# A minibinder against an anti-sigma factor antagonist

The starting design is a 71-residue helical minibinder that lays its second helix across an anti-sigma factor antagonist from Thermomonosporaceae.

Target sequence: MGLALHTTRQDGRATIAARGSIDLHSSDELRSRLTELVDAGEREVVVDLTAVDFCDSSGLNVLVRAYKHARAQNATLTVTGAYGRVENVLRTTGLDRFLIGGAAGEGVGT

Starting binder: PREIKEEAKRLIKIAYRKYRRGEISKEEYYYLDELLALIYVMVRDLGDEVDEEDVRKMRRELERVKRFLFQ

The predicted pose of the binder on its target:
Amino acid sequence: MGLALHTTRQDGRATIAARGSIDLHSSDELRSRLTELVDAGEREVVVDLTAVDFCDSSGLNVLVRAYKHARAQNATLTVTGAYGRVENVLRTTGLDRFLIGGAAGEGVGT
Amino acid sequence: PREIKEEAKRLIKIAYRKYRRGEISKEEYYYLDELLALIYVMVRDLGDEVDEEDVRKMRRELERVKRFLFQ
Repeated sequence: MGLALHTTRQDGRATIAARGSIDLHSSDELRSRLTELVDAGEREVVVDLTAVDFCDSSGLNVLVRAYKHARAQNATLTVTGAYGRVENVLRTTGLDRFLIGGAAGEGVGT
Repeated sequence: PREIKEEAKRLIKIAYRKYRRGEISKEEYYYLDELLALIYVMVRDLGDEVDEEDVRKMRRELERVKRFLFQ
């Protein structure tokens, strides 16, 4: 199975949980789902990468563009659960500051 | 910023050329391509939000790539 996506809503937050690989063949699915959530007016979107074992530049590009799209609509997009190589690339490039830092306090306080 | 974007683009071309010549493996090329493409995209699309710490991280990674490619 290449990529499976599951969306849940809780406390004004839409979380899309991804499982499998985000690559050139599957990134379009992720892009479409994120666009739908933001365009539907979701104010806080979280991408959960806990079950993602591979994410290349195609997948990361989708996250960057979705982040910018959400910001343009006064929404937030963040990432949680990144590990291994994915986490390392986010930290190495500084993308973690954009995608991870925004959600740190919000999930705990409610 | 634009210096970093242009350098990433240049290094992608060099990495591809070395891969075609058998000087680096397919796995090495894919890794470098992914890293450099993301740096390029971040500067292109998030450049007005990238701060000095982000720039330092990107520059450090570009230097690591250069050391790898030109060792």

Binder L38, V41, M42 and L46 cover a largely nonpolar target patch that includes L60, V64, L95 and F98. Around it, binder E34 forms a salt bridge with target R85, binder D45 with target R65, and binder D51 and D54 with target R97. All structures and changes in binding here are predicted, not measured.

## The rim of the interface

Is the Y31→R/L35→P variant's predicted binding stronger or weaker than the start's? Neither; it is about equal. In helix 2, Y31 grazes target R85 and N88, and L35 rests on target T92. Proline usually strains a helix, but the variant has no reliable pose, and the tie is unexplained.

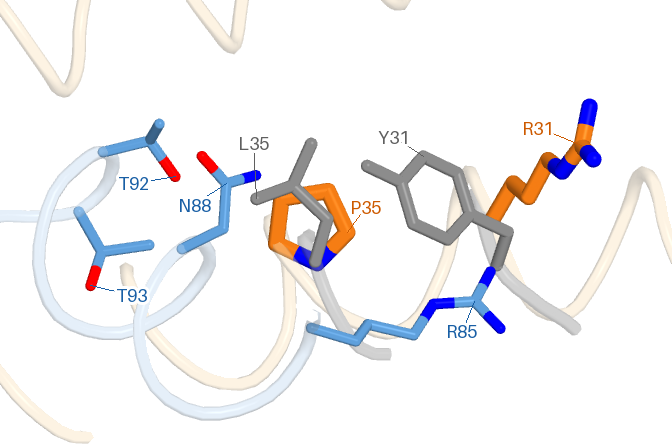
Y31→R/L35→P near target R85, N88 and T92, with old side chains gray, new ones orange and target residues blue. Throughout, dashed lines are the polar contacts of just the one model drawn; the text goes by what most predictions agree on, which may be fewer bonds.

Would D54→E/E61→D leave binding unaffected? No, it is predicted to drop. In helix 3, D54 pairs with target R97 and E61 leans on target T92. Both swaps preserve charge, so side-chain length may matter, though the new positions are uncertain and neither swap can be singled out.

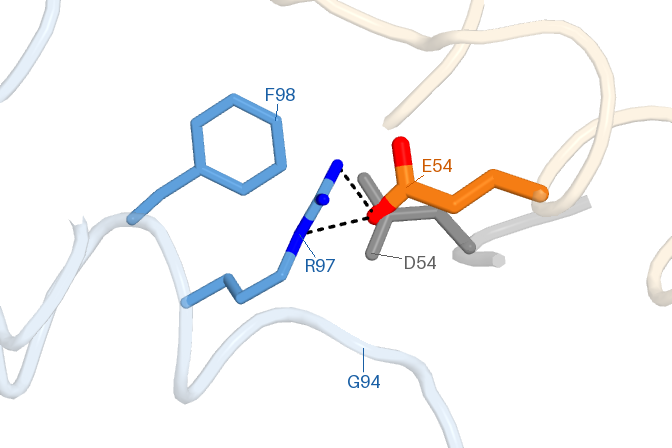
D54→E beside target G94, R97 and F98.

With D45→Y, would the complex be more or less stable? Less stable, as modelled. D45, in helix 2, pairs with target R65 and makes a backbone hydrogen bond with target K68. The tyrosine cannot be placed reliably, but losing a negative charge beside these basic residues is a likely cost.

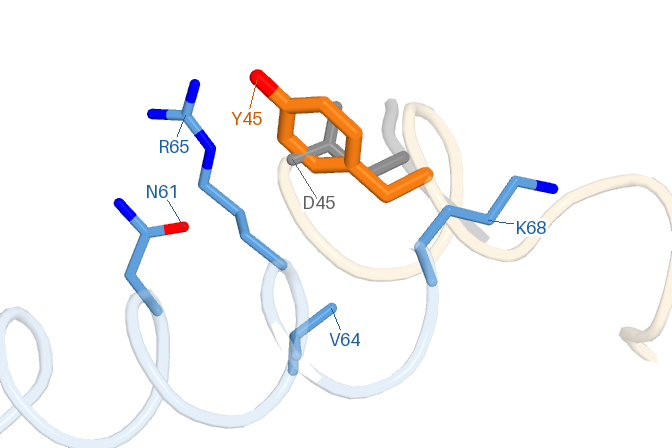
D45→Y beside target V64, R65 and K68.

## Helix 2 and its surroundings

How does E34→L compare in affinity with the best design so far, still the start? It is predicted to outperform it by far, and the swap is kept. In helix 2, glutamate touches target D56 and pairs with R85. Leucine lies against both and also reaches target L60, V86 and V89, suggesting that nonpolar packing is worth more here than the salt bridge.

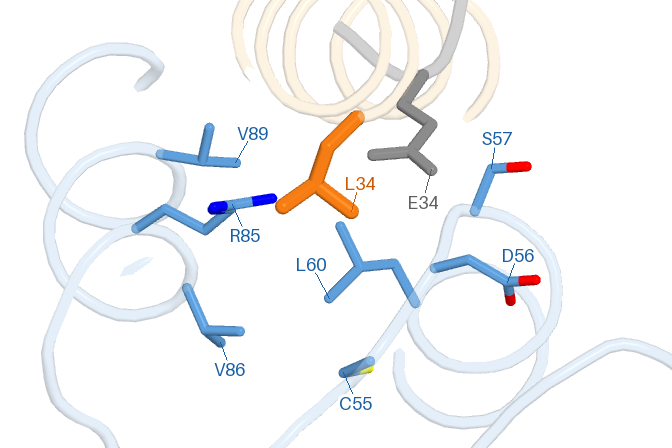
E34→L among target D56, L60, R85, V86 and V89.

Does V41→S/D51→Y make binding stronger or weaker? Neither, by prediction, and the pair is not kept. S41 still touches target V64 and now hydrogen-bonds to N61, while the binder's loop loses its salt bridge from D51 to target R97. The swaps may each be mild, or they may offset one another.

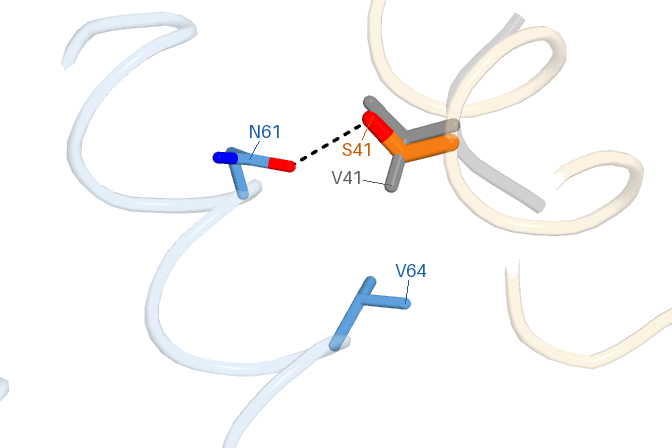
V41→S beside target N61 and V64.

Is it true that L34→Q would leave binding unchanged? No, computed binding falls. Glutamine hydrogen-bonds to the backbone of target C55 but gives up leucine's packing, apparently a poor trade.

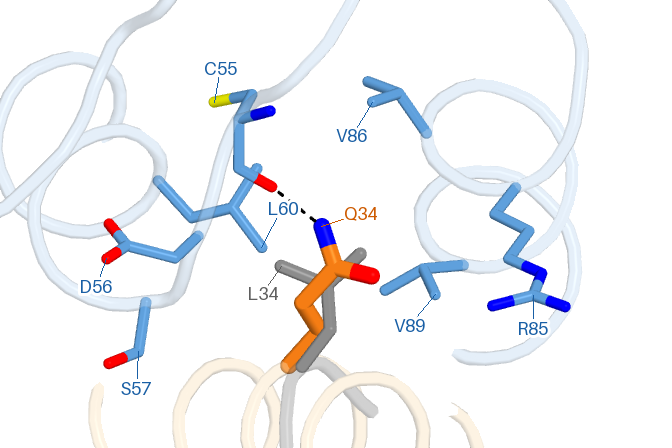
L34→Q near target C55, L60, R85 and V89.

If D33→Y goes in, is the complex more or less stable? It is predicted to be less stable. D33, in helix 2, only brushes target S57, whereas tyrosine presses against it and hydrogen-bonds to it. Elsewhere, binder L35 leaves target V89 and binder M42 reaches target F98. These contacts do not clearly explain the decline.

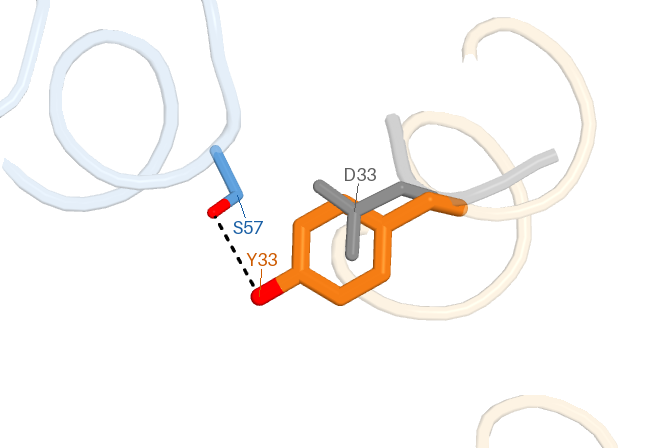
D33→Y beside target S57.

How does L34→I/K57→Y compare with the best design so far? Its expected affinity falls far short. L34 is well packed, K57 in helix 3 skims target R91 through G94, and the variant has no dependable pose. Isoleucine's branch near the backbone may fit badly, but the tyrosine could also be responsible.

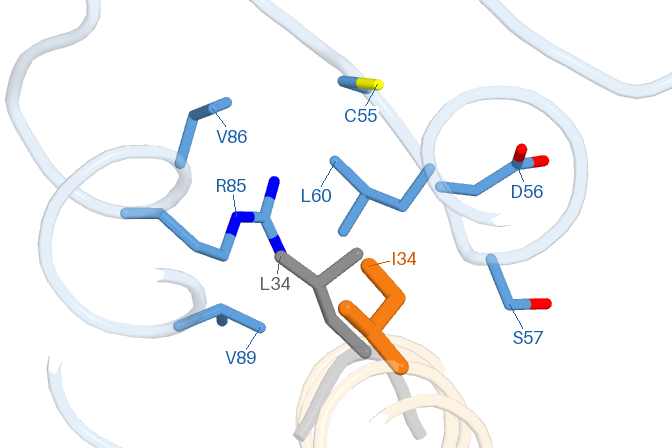
L34→I among target D56, L60, V86 and V89.

Is binding stronger or weaker with A37→T? It is predicted to be about equal, so alanine stays. Both side chains meet target S57 from helix 2, and threonine's hydroxyl finds no new partner.

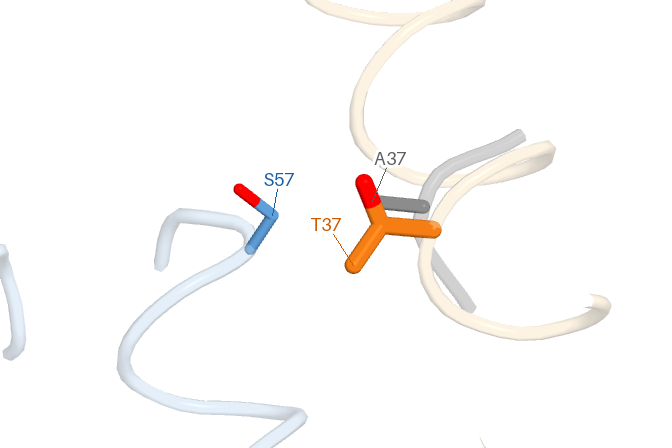
A37→T beside target S57.

Would K57→R leave binding unaffected? Essentially yes, in the prediction, and lysine stays. Arginine settles more closely against target T92, T93 and G94, but extra contact at this edge seems to count for little.

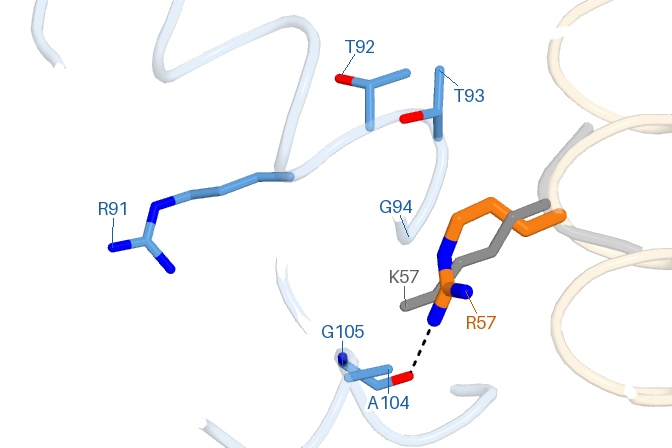
K57→R near target T92, T93 and G94.

## The central patch

Would M42→N make the complex more or less stable? Far less stable, as computed. Methionine reaches from helix 2 to target T93 and L95. No trustworthy pose emerges with asparagine, which is probably too short and polar for this surface.

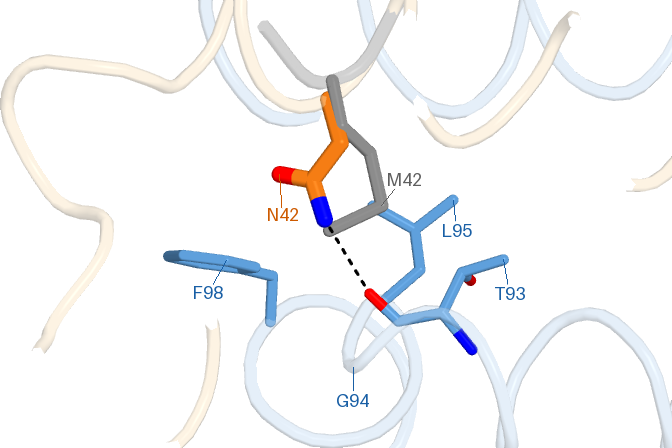
M42→N near target T93, L95 and F98.

How does the affinity of L34→Y compare with that of the best design so far? It is predicted to be much lower. Tyrosine's placement is unresolved, but its large, hydroxyl-tipped ring may not fit where leucine nestles among target L60, V86 and V89.

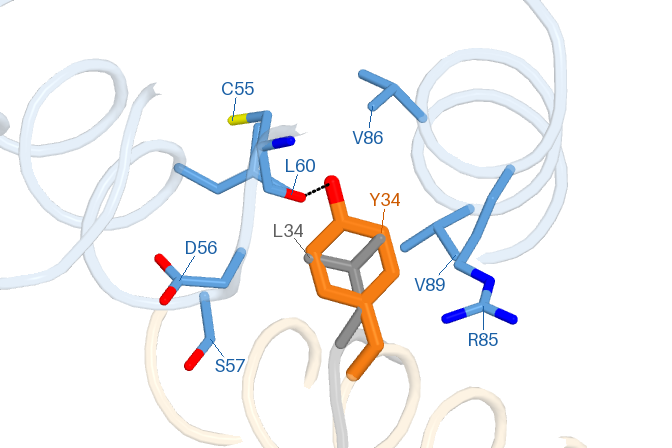
L34→Y among target L60, R85, V86 and V89.

Does L38→A bind more strongly or more weakly? Far more strongly, by prediction, and it is carried forward with L34. From the middle of helix 2, leucine touches target L60, V89, L90, T93 and L95, while alanine retains only T93. However, binder M42 gains target G94 and F98, and binder L46 gains target K68. The smaller residue may relieve crowding and let the helix seat better.

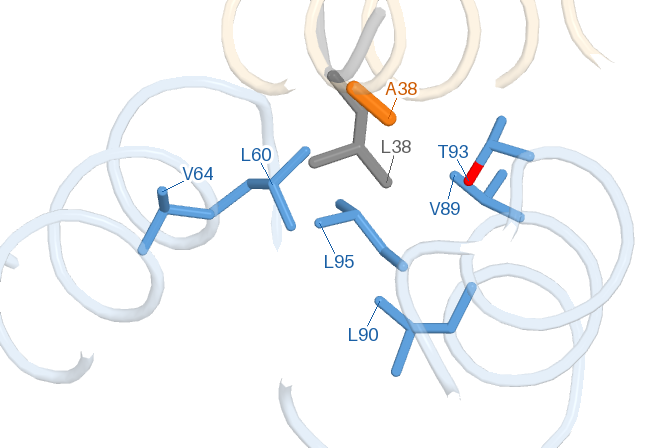
L38→A facing target L60, V89, T93 and L95.

## The flanks of the patch

Is it true that I12→R leaves binding as it is? Yes, modelled binding is about the same, and the swap is not kept at this step. I12, in helix 1, has no lasting target contact. Arginine hydrogen-bonds to target S57, perhaps merely replacing a bond to water.

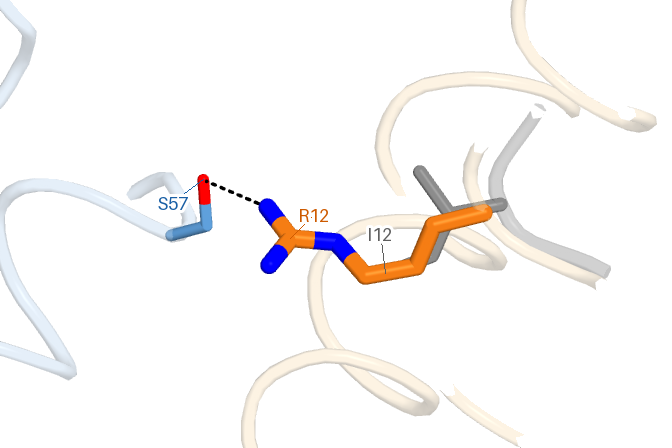
I12→R beside target S57.

With A38 in place, does L34→Q make the complex more or less stable? Much less stable, in the prediction. Glutamine again bonds to the backbone of target C55, and it touches R85, but leucine's contacts with target L60, V86 and V89 are gone. The preference for nonpolar packing appears to hold in both backgrounds.

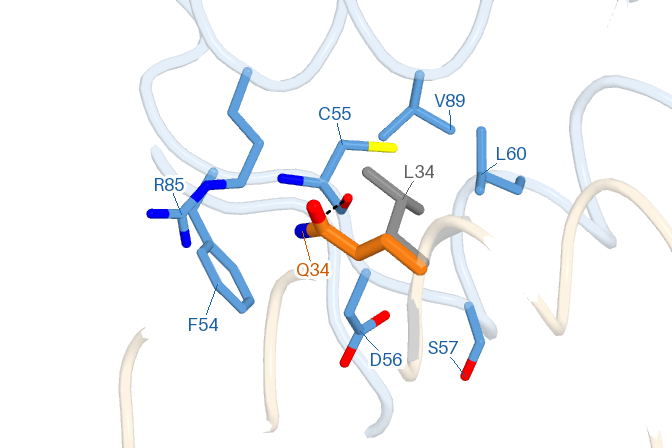
L34→Q near target C55, L60, R85 and V89.

How does I12→R/V41→F compare with the best design so far? Its predicted affinity is higher, and both swaps are kept. R12 again bonds to target S57. Where V41 touches only target V64, phenylalanine spreads over target S57, L60, N61 and V64. Since I12→R alone changes little, the ring probably supplies the gain, though the two may cooperate.

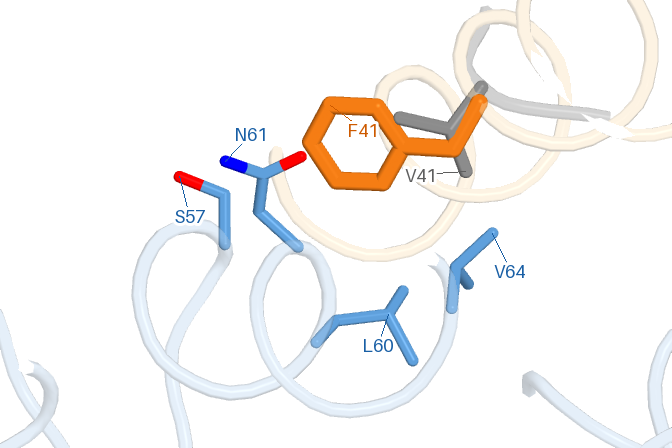
V41→F against target S57, L60, N61 and V64.

Is binding stronger or weaker with R44→Q/K57→W? Far weaker, as modelled. In helix 2, glutamine removes a like charge near target R65 but loses R44's hydrogen bond to target N61. Tryptophan touches target T93, as lysine does. Meanwhile, binder L34 loses target R85 and V86, and binder M42 loses target T93. Disturbed central packing may be the cause, with either swap or both to blame.

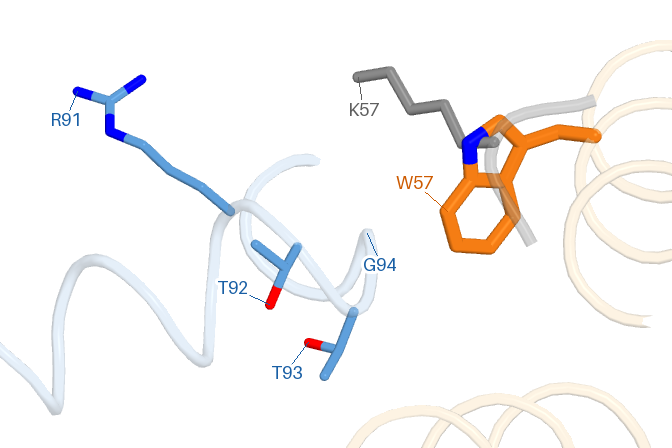
K57→W near target R91, T92, T93 and G94.

## The whole interface

The best design overall carries I12→R/E34→L/L38→A/V41→F and is predicted to bind far better than the start.

Its sequence: PREIKEEAKRLRKIAYRKYRRGEISKEEYYYLDLLLAAIYFMVRDLGDEVDEEDVRKMRRELERVKRFLFQ

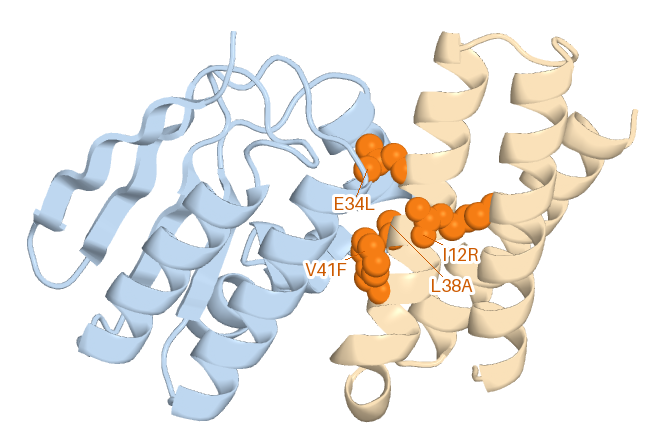
The final complex, with the target pale blue, the binder pale orange and side chains that differ from the start as orange spheres.

The predictions favor a helix 2 whose nonpolar side chains are sized to the target: leucine at binder position 34, a small alanine at 38, phenylalanine at 41 (tried only alongside R12) and methionine at 42. At the rim, they favor keeping binder D45 opposite target R65. Paired swaps give less direct support for retaining binder R44, D54 and E61.

They disfavor glutamate, glutamine or tyrosine at binder position 34, leucine's bulk at 38, asparagine at 42, and tyrosine at 33 or 45. Aromatic residues at binder position 57 are suspect, though never tried alone. Added contacts at the edges bring little predicted benefit by themselves, while the largest gains come from fitting the central nonpolar patch.